# Fitting a nanobody to a Maritalea pyrophosphatase

A lone histidine, set on a helix among alanines, leucines and charged side chains, distinguished the site examined here on the nucleoside triphosphate pyrophosphatase from Maritalea.

Target sequence: MKNNIILASKSVSRVQMLRNSGLNFDIVPAHVDERAIERNNQLSKLDQKSRTAHLAAAKAFAVAQKHPDYFVIGADQTIMLGQTPLHKPRDGAHLREQLKMMRGKTHSLVSAAIIAKNNEILAETSQTVKLTMRNFTDDELEKVIKIAGDELLQCAGGYQLEGPSVQLFEKVDGDYFTVLGLPLLPLLKALRDVGALS

Starting nanobody (VHH) sequence: EVQLLESGGGEVQPGGSLRLSCAASGFTISRTATSWYRQAPGKQREWVSVISFSGDTLYAESVKGRFTISRDNAKNTLYLQMSSLRAEDTAVYYCARSLTFFLEDGVDSWGQGTLVTVKP

All structures and effects came from computed models and their interface scores, with nothing measured in the laboratory. Numbering is sequential along each chain and follows no antibody scheme.

In the starting model, that histidine, target H54, met the binder's F53 and D56 from CDR2 and F101 and F102 from CDR3. CDR1 lay against the target strand carrying E120 and I121. A script chose the mutations and applied each set to the best design so far, called the template. Mutations always refer to the binder.

## 1. F27I+S52R+R97E

The predicted effect of F27I+S52R+R97E was strongly negative. The original residues, one in each CDR, had only grazed the target: F27 at E120, S52 at H54 and R97 at N119. The variant could not be placed reliably, and such light contacts did not explain so large a loss. The starting design remained the template.

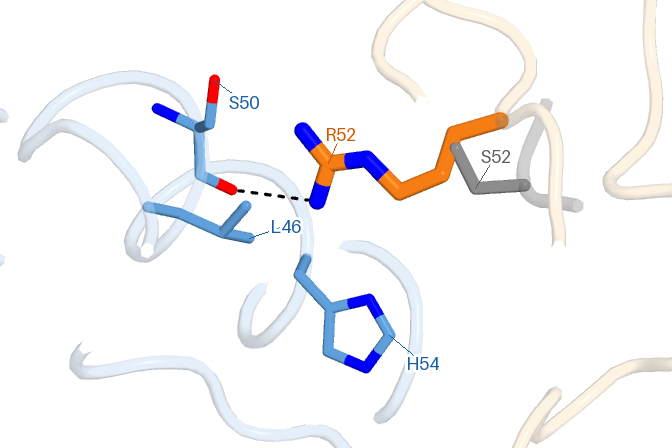
S52R is shown near target L46, S50 and H54, with the old side chain gray, the new one orange and target residues blue. Throughout, dashed lines are the polar contacts of just the one model drawn; the text goes by what most predictions agree on, which may be fewer bonds.

## 2. L58D+T100Y+F102P

With L58D+T100Y+F102P, computed binding went down sharply. L58 in CDR2 had rested against target Q42, while in CDR3 T100 had met target A58 and F102 had covered I37, L43 and H54. No dependable pose emerged. Lost nonpolar surface or proline's restriction of the loop could have contributed, but the mutations were not separated.

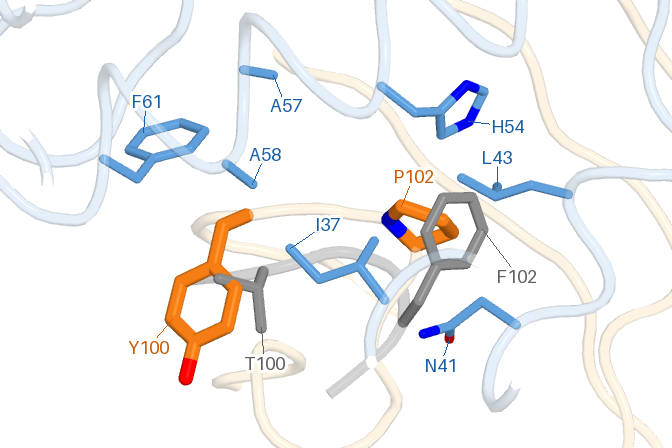
F102P and T100Y appear with target residues including I37, L43, H54 and A58.

## 3. L58Y+T100D

L58Y+T100D was far inferior by the score. A larger aromatic side chain replaced the leucine beside target Q42, and a carboxylate replaced the threonine against target A58. With no trustworthy model of the complex, the new contacts were unknown, and the pair was dropped.

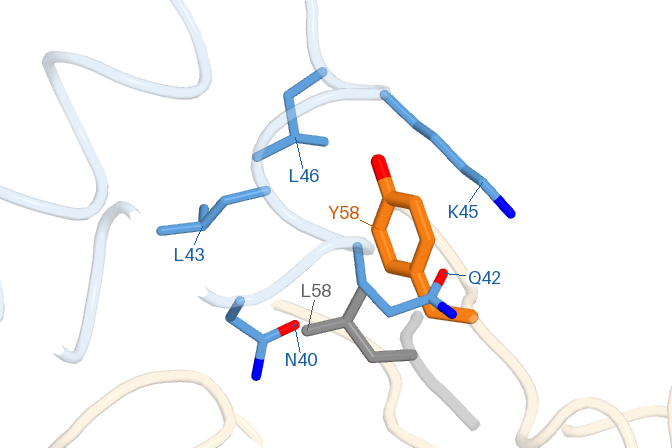
L58Y is drawn beside target Q42, L43, K45 and L46.

## 4. F53W+T57I

F53W+T57I, both in CDR2, was predicted to be advantageous and became the template. F53 had lain against target H54, A57, I114, I121 and E124. W53 kept the packing with H54, A57 and I121 and formed a hydrogen bond to E124, while binder L58 gained contact with target L46.

Tryptophan offers a broad nonpolar face plus an NH donor that phenylalanine lacks, a plausible match for a hydrophobic patch edged by glutamate. Position 57 had no lasting target contact before or after, although an indirect contribution could not be excluded.

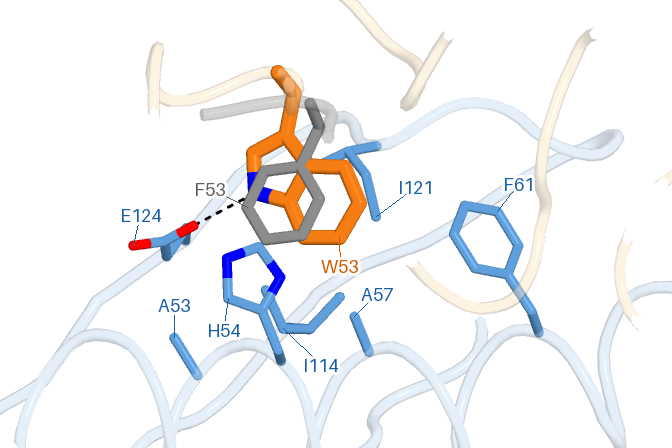
F53W is shown among target H54, A57, I114, I121 and E124.

## 5. F27I+T28L+R31T

Computed binding went down with the CDR1 mutations F27I+T28L+R31T, which were discarded. Positions 27 and 28 lost touch with target E120, including the backbone hydrogen bond from T28. T31 preserved the backbone pairing with target I121 and still lay against E120, but made a hydrogen bond to it in place of the arginine's salt bridge. A looser hold on this strand probably outweighed the new contacts elsewhere, with target K45 and N119.

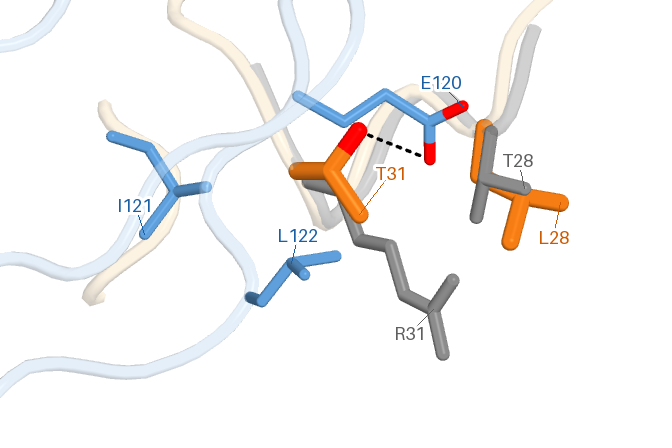
R31T and T28L appear alongside target E120, I121 and L122.

## 6. A33I+T100D+F102T

A33I+T100D+F102T was superior by the score and was carried forward. In CDR1, I33 just reached target H54 and F61, where alanine had made no steady contact. In CDR3, D100 only brushed target A58, and position 102 moved from target N40 and L43 to Q42. Binder W53 gained packing against target I114 and E124, and L58 against K45.

The smaller residue at 102 may have let CDR2 settle more closely. T100D had also been part of variant 3, so a mutation from a losing set could still belong to a winning one.

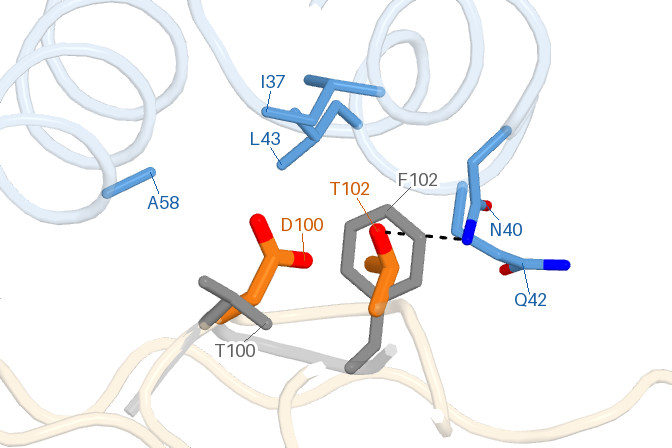
F102T and T100D are drawn with target N40, Q42, L43 and A58.

## 7. F27N+T32K+D56H

F27N+T32K+D56H was predicted to be severely damaging, and no convincing pose was found. In the template, F27 and T32 had skimmed the target around E120, whereas D56 had packed against target L46 and hydrogen bonded to S50 and H54. Replacing that compact acceptor with a ring was a plausible cause, though the CDR1 mutations could have shared the blame.

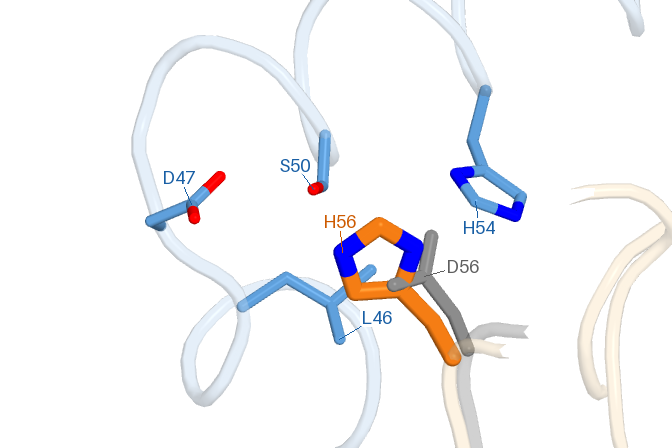
D56H is shown with target L46, D47, S50 and H54.

## 8. L58Y+S98R+G106S

For L58Y+S98R+G106S the predicted effect was positive, and this variant became the template. L58 had touched target Q42 and K45. Y58 lay against Q42 and L46 and hydrogen bonded to the Q42 backbone, a use for both ring and hydroxyl. CDR3 positions 98 and 106 had no steady target contact in either form.

Elsewhere, binder R31 gained packing against target I121 but lost its E120 salt bridge, and binder D108 gained a hydrogen bond to N119. Binder W53 and F101 each shed some packing. L58Y had failed in the setting of variant 3, suggesting that the surrounding sequence mattered.

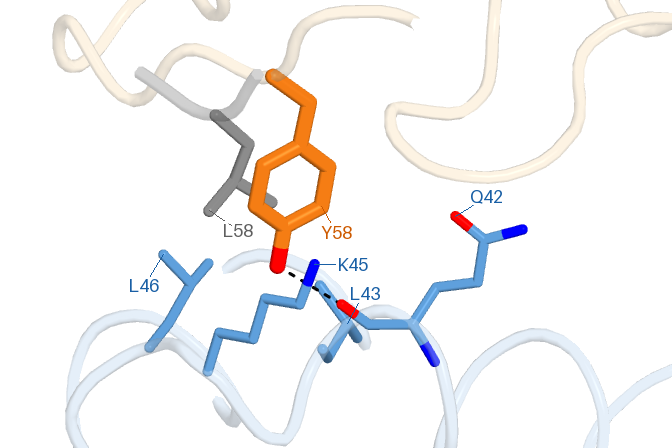
L58Y appears next to target Q42, L43, K45 and L46.

## 9. W53V+D56Q

Computed binding fell steeply with W53V+D56Q. Both CDR2 residues had engaged target H54, with W53 also spanning A57, I114 and I121 and bonding to E124. The variant had no reliable pose. Valine could supply neither the reach nor the donor of tryptophan, and glutamine lengthened position 56 while removing its charge, so either could have hurt.

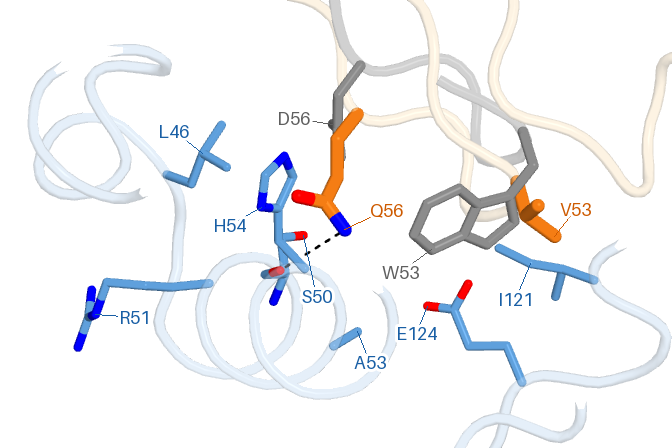
W53V and D56Q are shown with target residues including L46, H54, I121 and E124.

## 10. R31I+R97D+D105Y

By the score, R31I+R97D+D105Y was greatly inferior. R31 had stretched along target E120, I121 and L122, R97 had grazed N119, and D105 in CDR3 had formed a salt bridge with target R35. The new complex was too uncertain to read. Tyrosine could not preserve that ion pair, and losing two arginines near an acidic strand may have added to the cost.

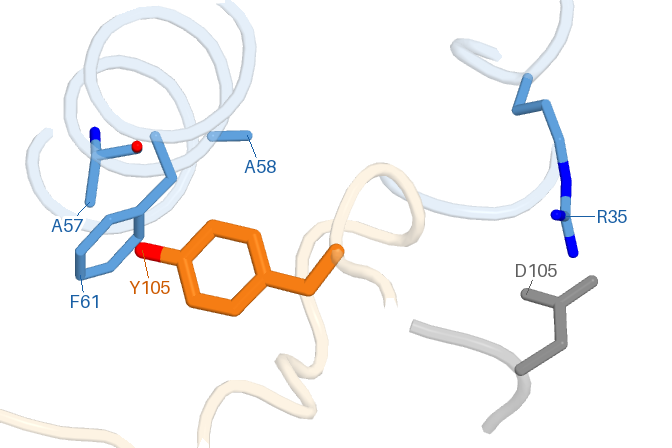
D105Y, laid onto the earlier design's pose, is drawn with target R35, A57, A58 and F61.

## 11. D56E+R97K

The predicted effect of D56E+R97K was negative by a wide margin, although both charges were conserved. E56 lay against target L46 and H54 but lacked aspartate's hydrogen bond to the histidine, which binder S52 now bonded instead. K97 remained peripheral, near target N118 and N119. Packing against target L122, I114 and F61 was lost elsewhere. One extra methylene at 56 may have upset the fit, though the lysine's share was unresolved.

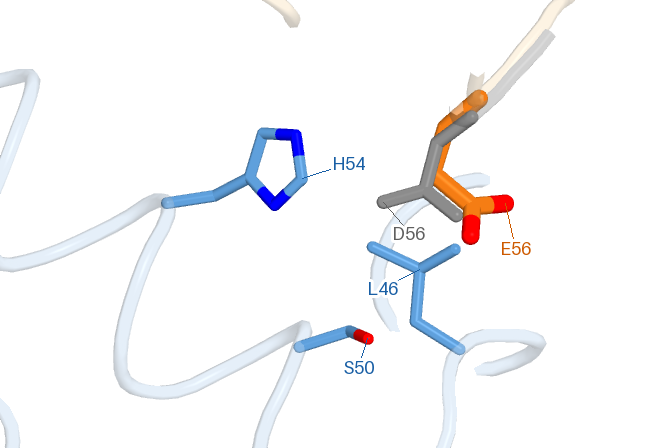
D56E appears beside target L46, S50 and H54.

## 12. D56F+L99Y

D56F+L99Y was predicted to be highly damaging. F56 covered target L46, S50 and H54, but its ring could not reproduce aspartate's hydrogen bond, and binder S52 again bonded to H54. In CDR3, Y99 kept leucine's contacts with target F61 and Q65 while losing N119. Binder W53 also lost target I114, and Y58 lost L46. Added aromatic bulk apparently did not make up for the original fit.

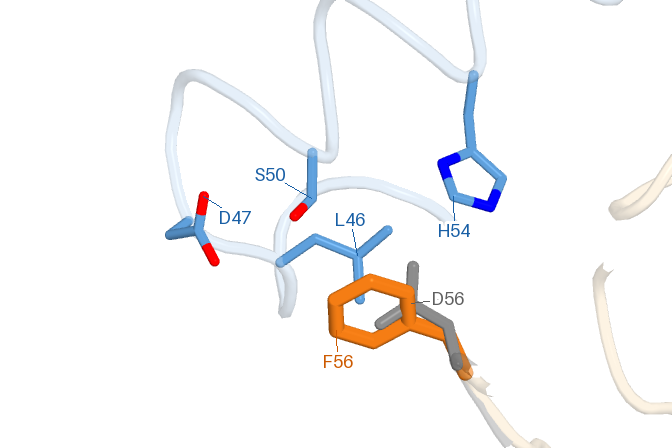
D56F is drawn among target L46, D47, S50 and H54.

## 13. F27W+I33T+D105T

F27W+I33T+D105T sent computed binding far down. W27 only brushed target E120, against which phenylalanine had packed, and T33 lost a faint contact with F61. T105 gave up the salt bridge to target R35. A second bridge, from binder D100 to target R39, also vanished, as did the hydrogen bond from Y58. Binder R31 regained its bridge to E120, but the losses suggested a loosened grip on the target's arginine-bearing stretch.

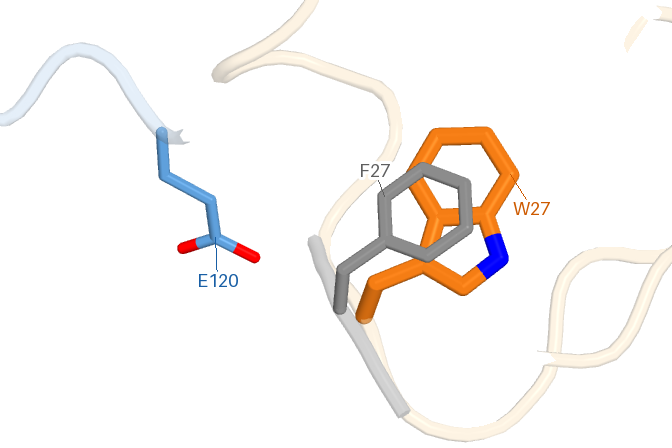
F27W is shown with target E120.

## 14. L99G+D105S

The CDR3 pair L99G+D105S had a large negative predicted effect. Glycine removed the side chain that had met target F61, Q65 and N119, leaving only glancing contacts, and S105 no longer engaged target R35. As in variant 13, the D100 salt bridge and Y58 hydrogen bond disappeared too. This repetition suggested that D105 helped position other residues, although it was never mutated alone.

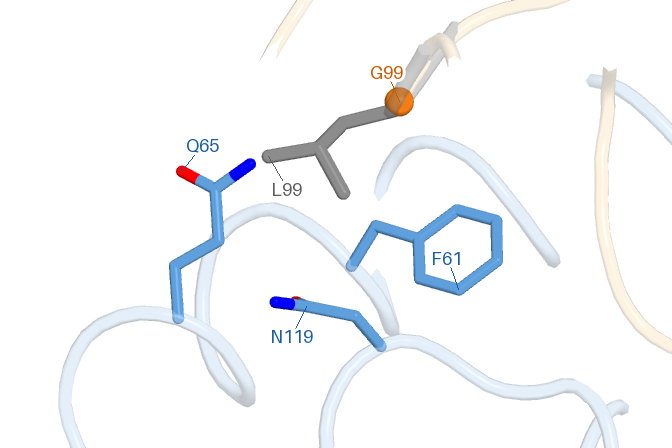
L99G appears with target F61, Q65 and N119.

## 15. R31L+Y58K

R31L+Y58K was much inferior by the score and yielded no credible pose. R31 had run along target E120 to L122, and Y58 had met Q42 and L46. Leucine could in principle keep the backbone pairing with I121 but had less reach, while lysine lacked tyrosine's flat ring. Two separate parts of the interface may have been weakened together.

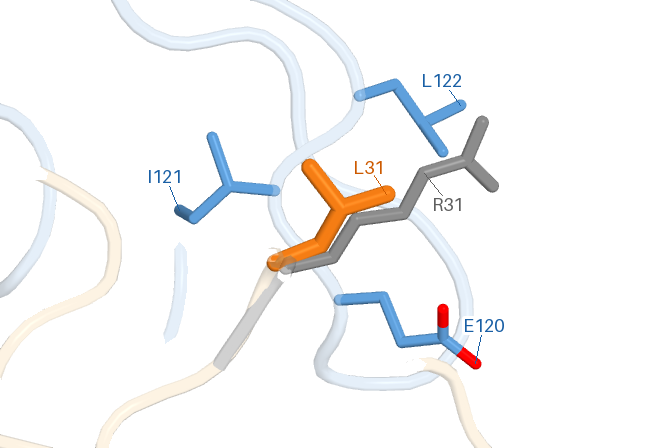
R31L is laid onto the earlier design's pose beside target E120, I121 and L122.

## 16. F27I+T102K

With F27I+T102K, computed binding went down. I27 retained only a light touch on target E120. T102 had nestled among target R39, Q42 and L43, whereas K102 kept only L43, perhaps because a long cation was unwelcome beside R39. Some packing was gained at target Q42 and A58, but binder R31 and T32 lost contacts along the strand.

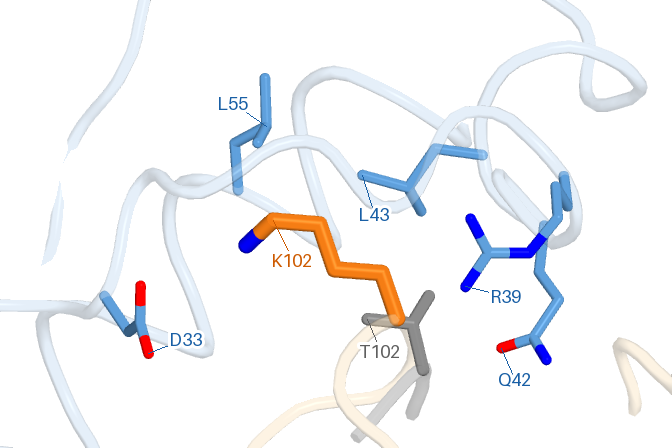
T102K is drawn with target residues including R39, Q42 and L43.

## 17. R97S+L99I

R97S+L99I was predicted to be very damaging, and the binder's placement became uncertain. Isoleucine branches closer to the backbone than leucine and may have fitted poorly against target F61, Q65 and N119. R97 had scarcely touched N119, so any role it played was probably in supporting the shape of CDR3. The contacts could not distinguish these explanations.

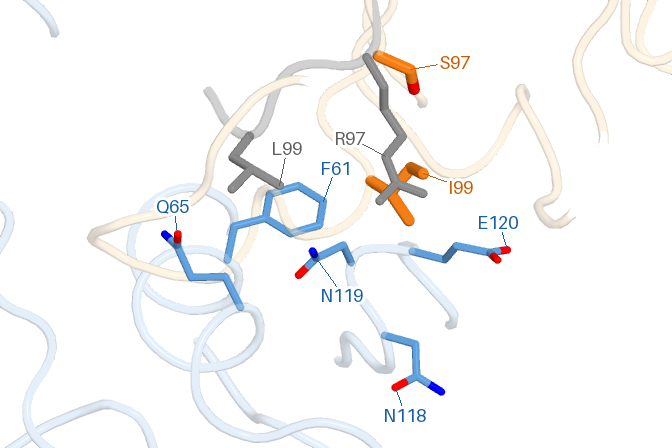
L99I and R97S, laid onto the earlier design's pose, appear with target F61, Q65 and N119.

## 18. T28R+W53Y+L103D

The predicted effect of T28R+W53Y+L103D was heavily negative. R28 kept the backbone hydrogen bond to target E120. Y53 still bonded to target E124 and met A57 and I121, but lost H54 and I114. In CDR3, L103 had lain along target R35, E38 and R39, whereas D103 hardly reached the arginines. Lost packing at both sites was a likely cause: charged target residues also have nonpolar stems, which leucine can cover.

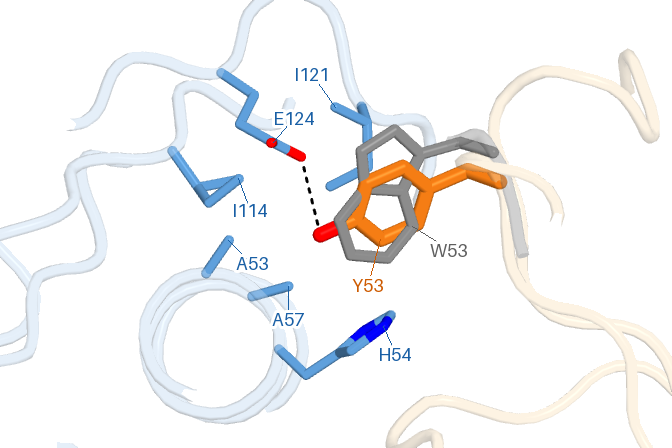
W53Y is shown among target H54, A57, I114, I121 and E124.

## The resulting design and what the target favored

Variant 8 was the best overall and far superior to the start by the score. It carried A33I+F53W+T57I+L58Y+S98R+T100D+F102T+G106S, and its interface was predicted with confidence.

Final sequence: EVQLLESGGGEVQPGGSLRLSCAASGFTISRTITSWYRQAPGKQREWVSVISWSGDIYYAESVKGRFTISRDNAKNTLYLQMSSLRAEDTAVYYCARRLDFTLEDSVDSWGQGTLVTVKP

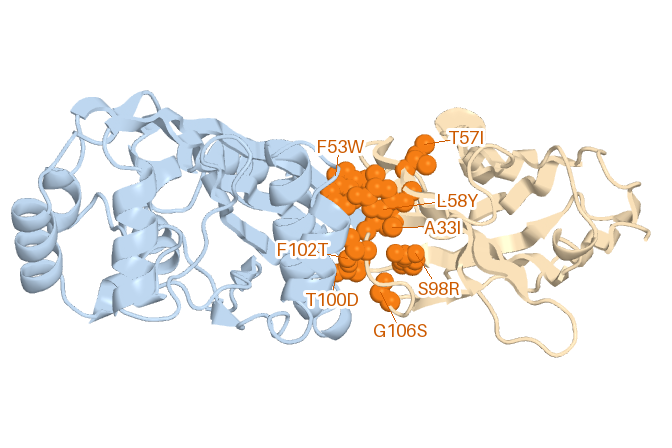
The whole final complex is shown with the target pale blue, the binder pale orange and side chains that differ from the start as orange spheres.

Because mutations always came in groups, the preferences at single positions remained inferences. Around target H54, the predictions favored a large aromatic donor at binder 53, where tryptophan covered the nonpolar patch and bonded to E124, and a short acceptor, aspartate, at 56. Tyrosine at 58 suited target Q42 and L46 in the later background. Along the target strand, the favored CDR1 kept F27 and R31, with backbone hydrogen bonds from positions 28 and 31.

In CDR3, the predictions favored leucine at 99 against target F61, phenylalanine at 101 against L43 and H54, and a small threonine at 102. Acidic residues at binder 100 and 105 paired with target R39 and R35, while leucine at 103 packed along both arginines.

The changes to avoid, by these predictions, were shrinking 53, enlarging 56, removing the charge at 105 and placing a charge at 58, 102 or 103. Every set that replaced F27, R31, R97 or L99 also fared worse, so neither a light contact nor a conservative substitution marked a mutation as safe.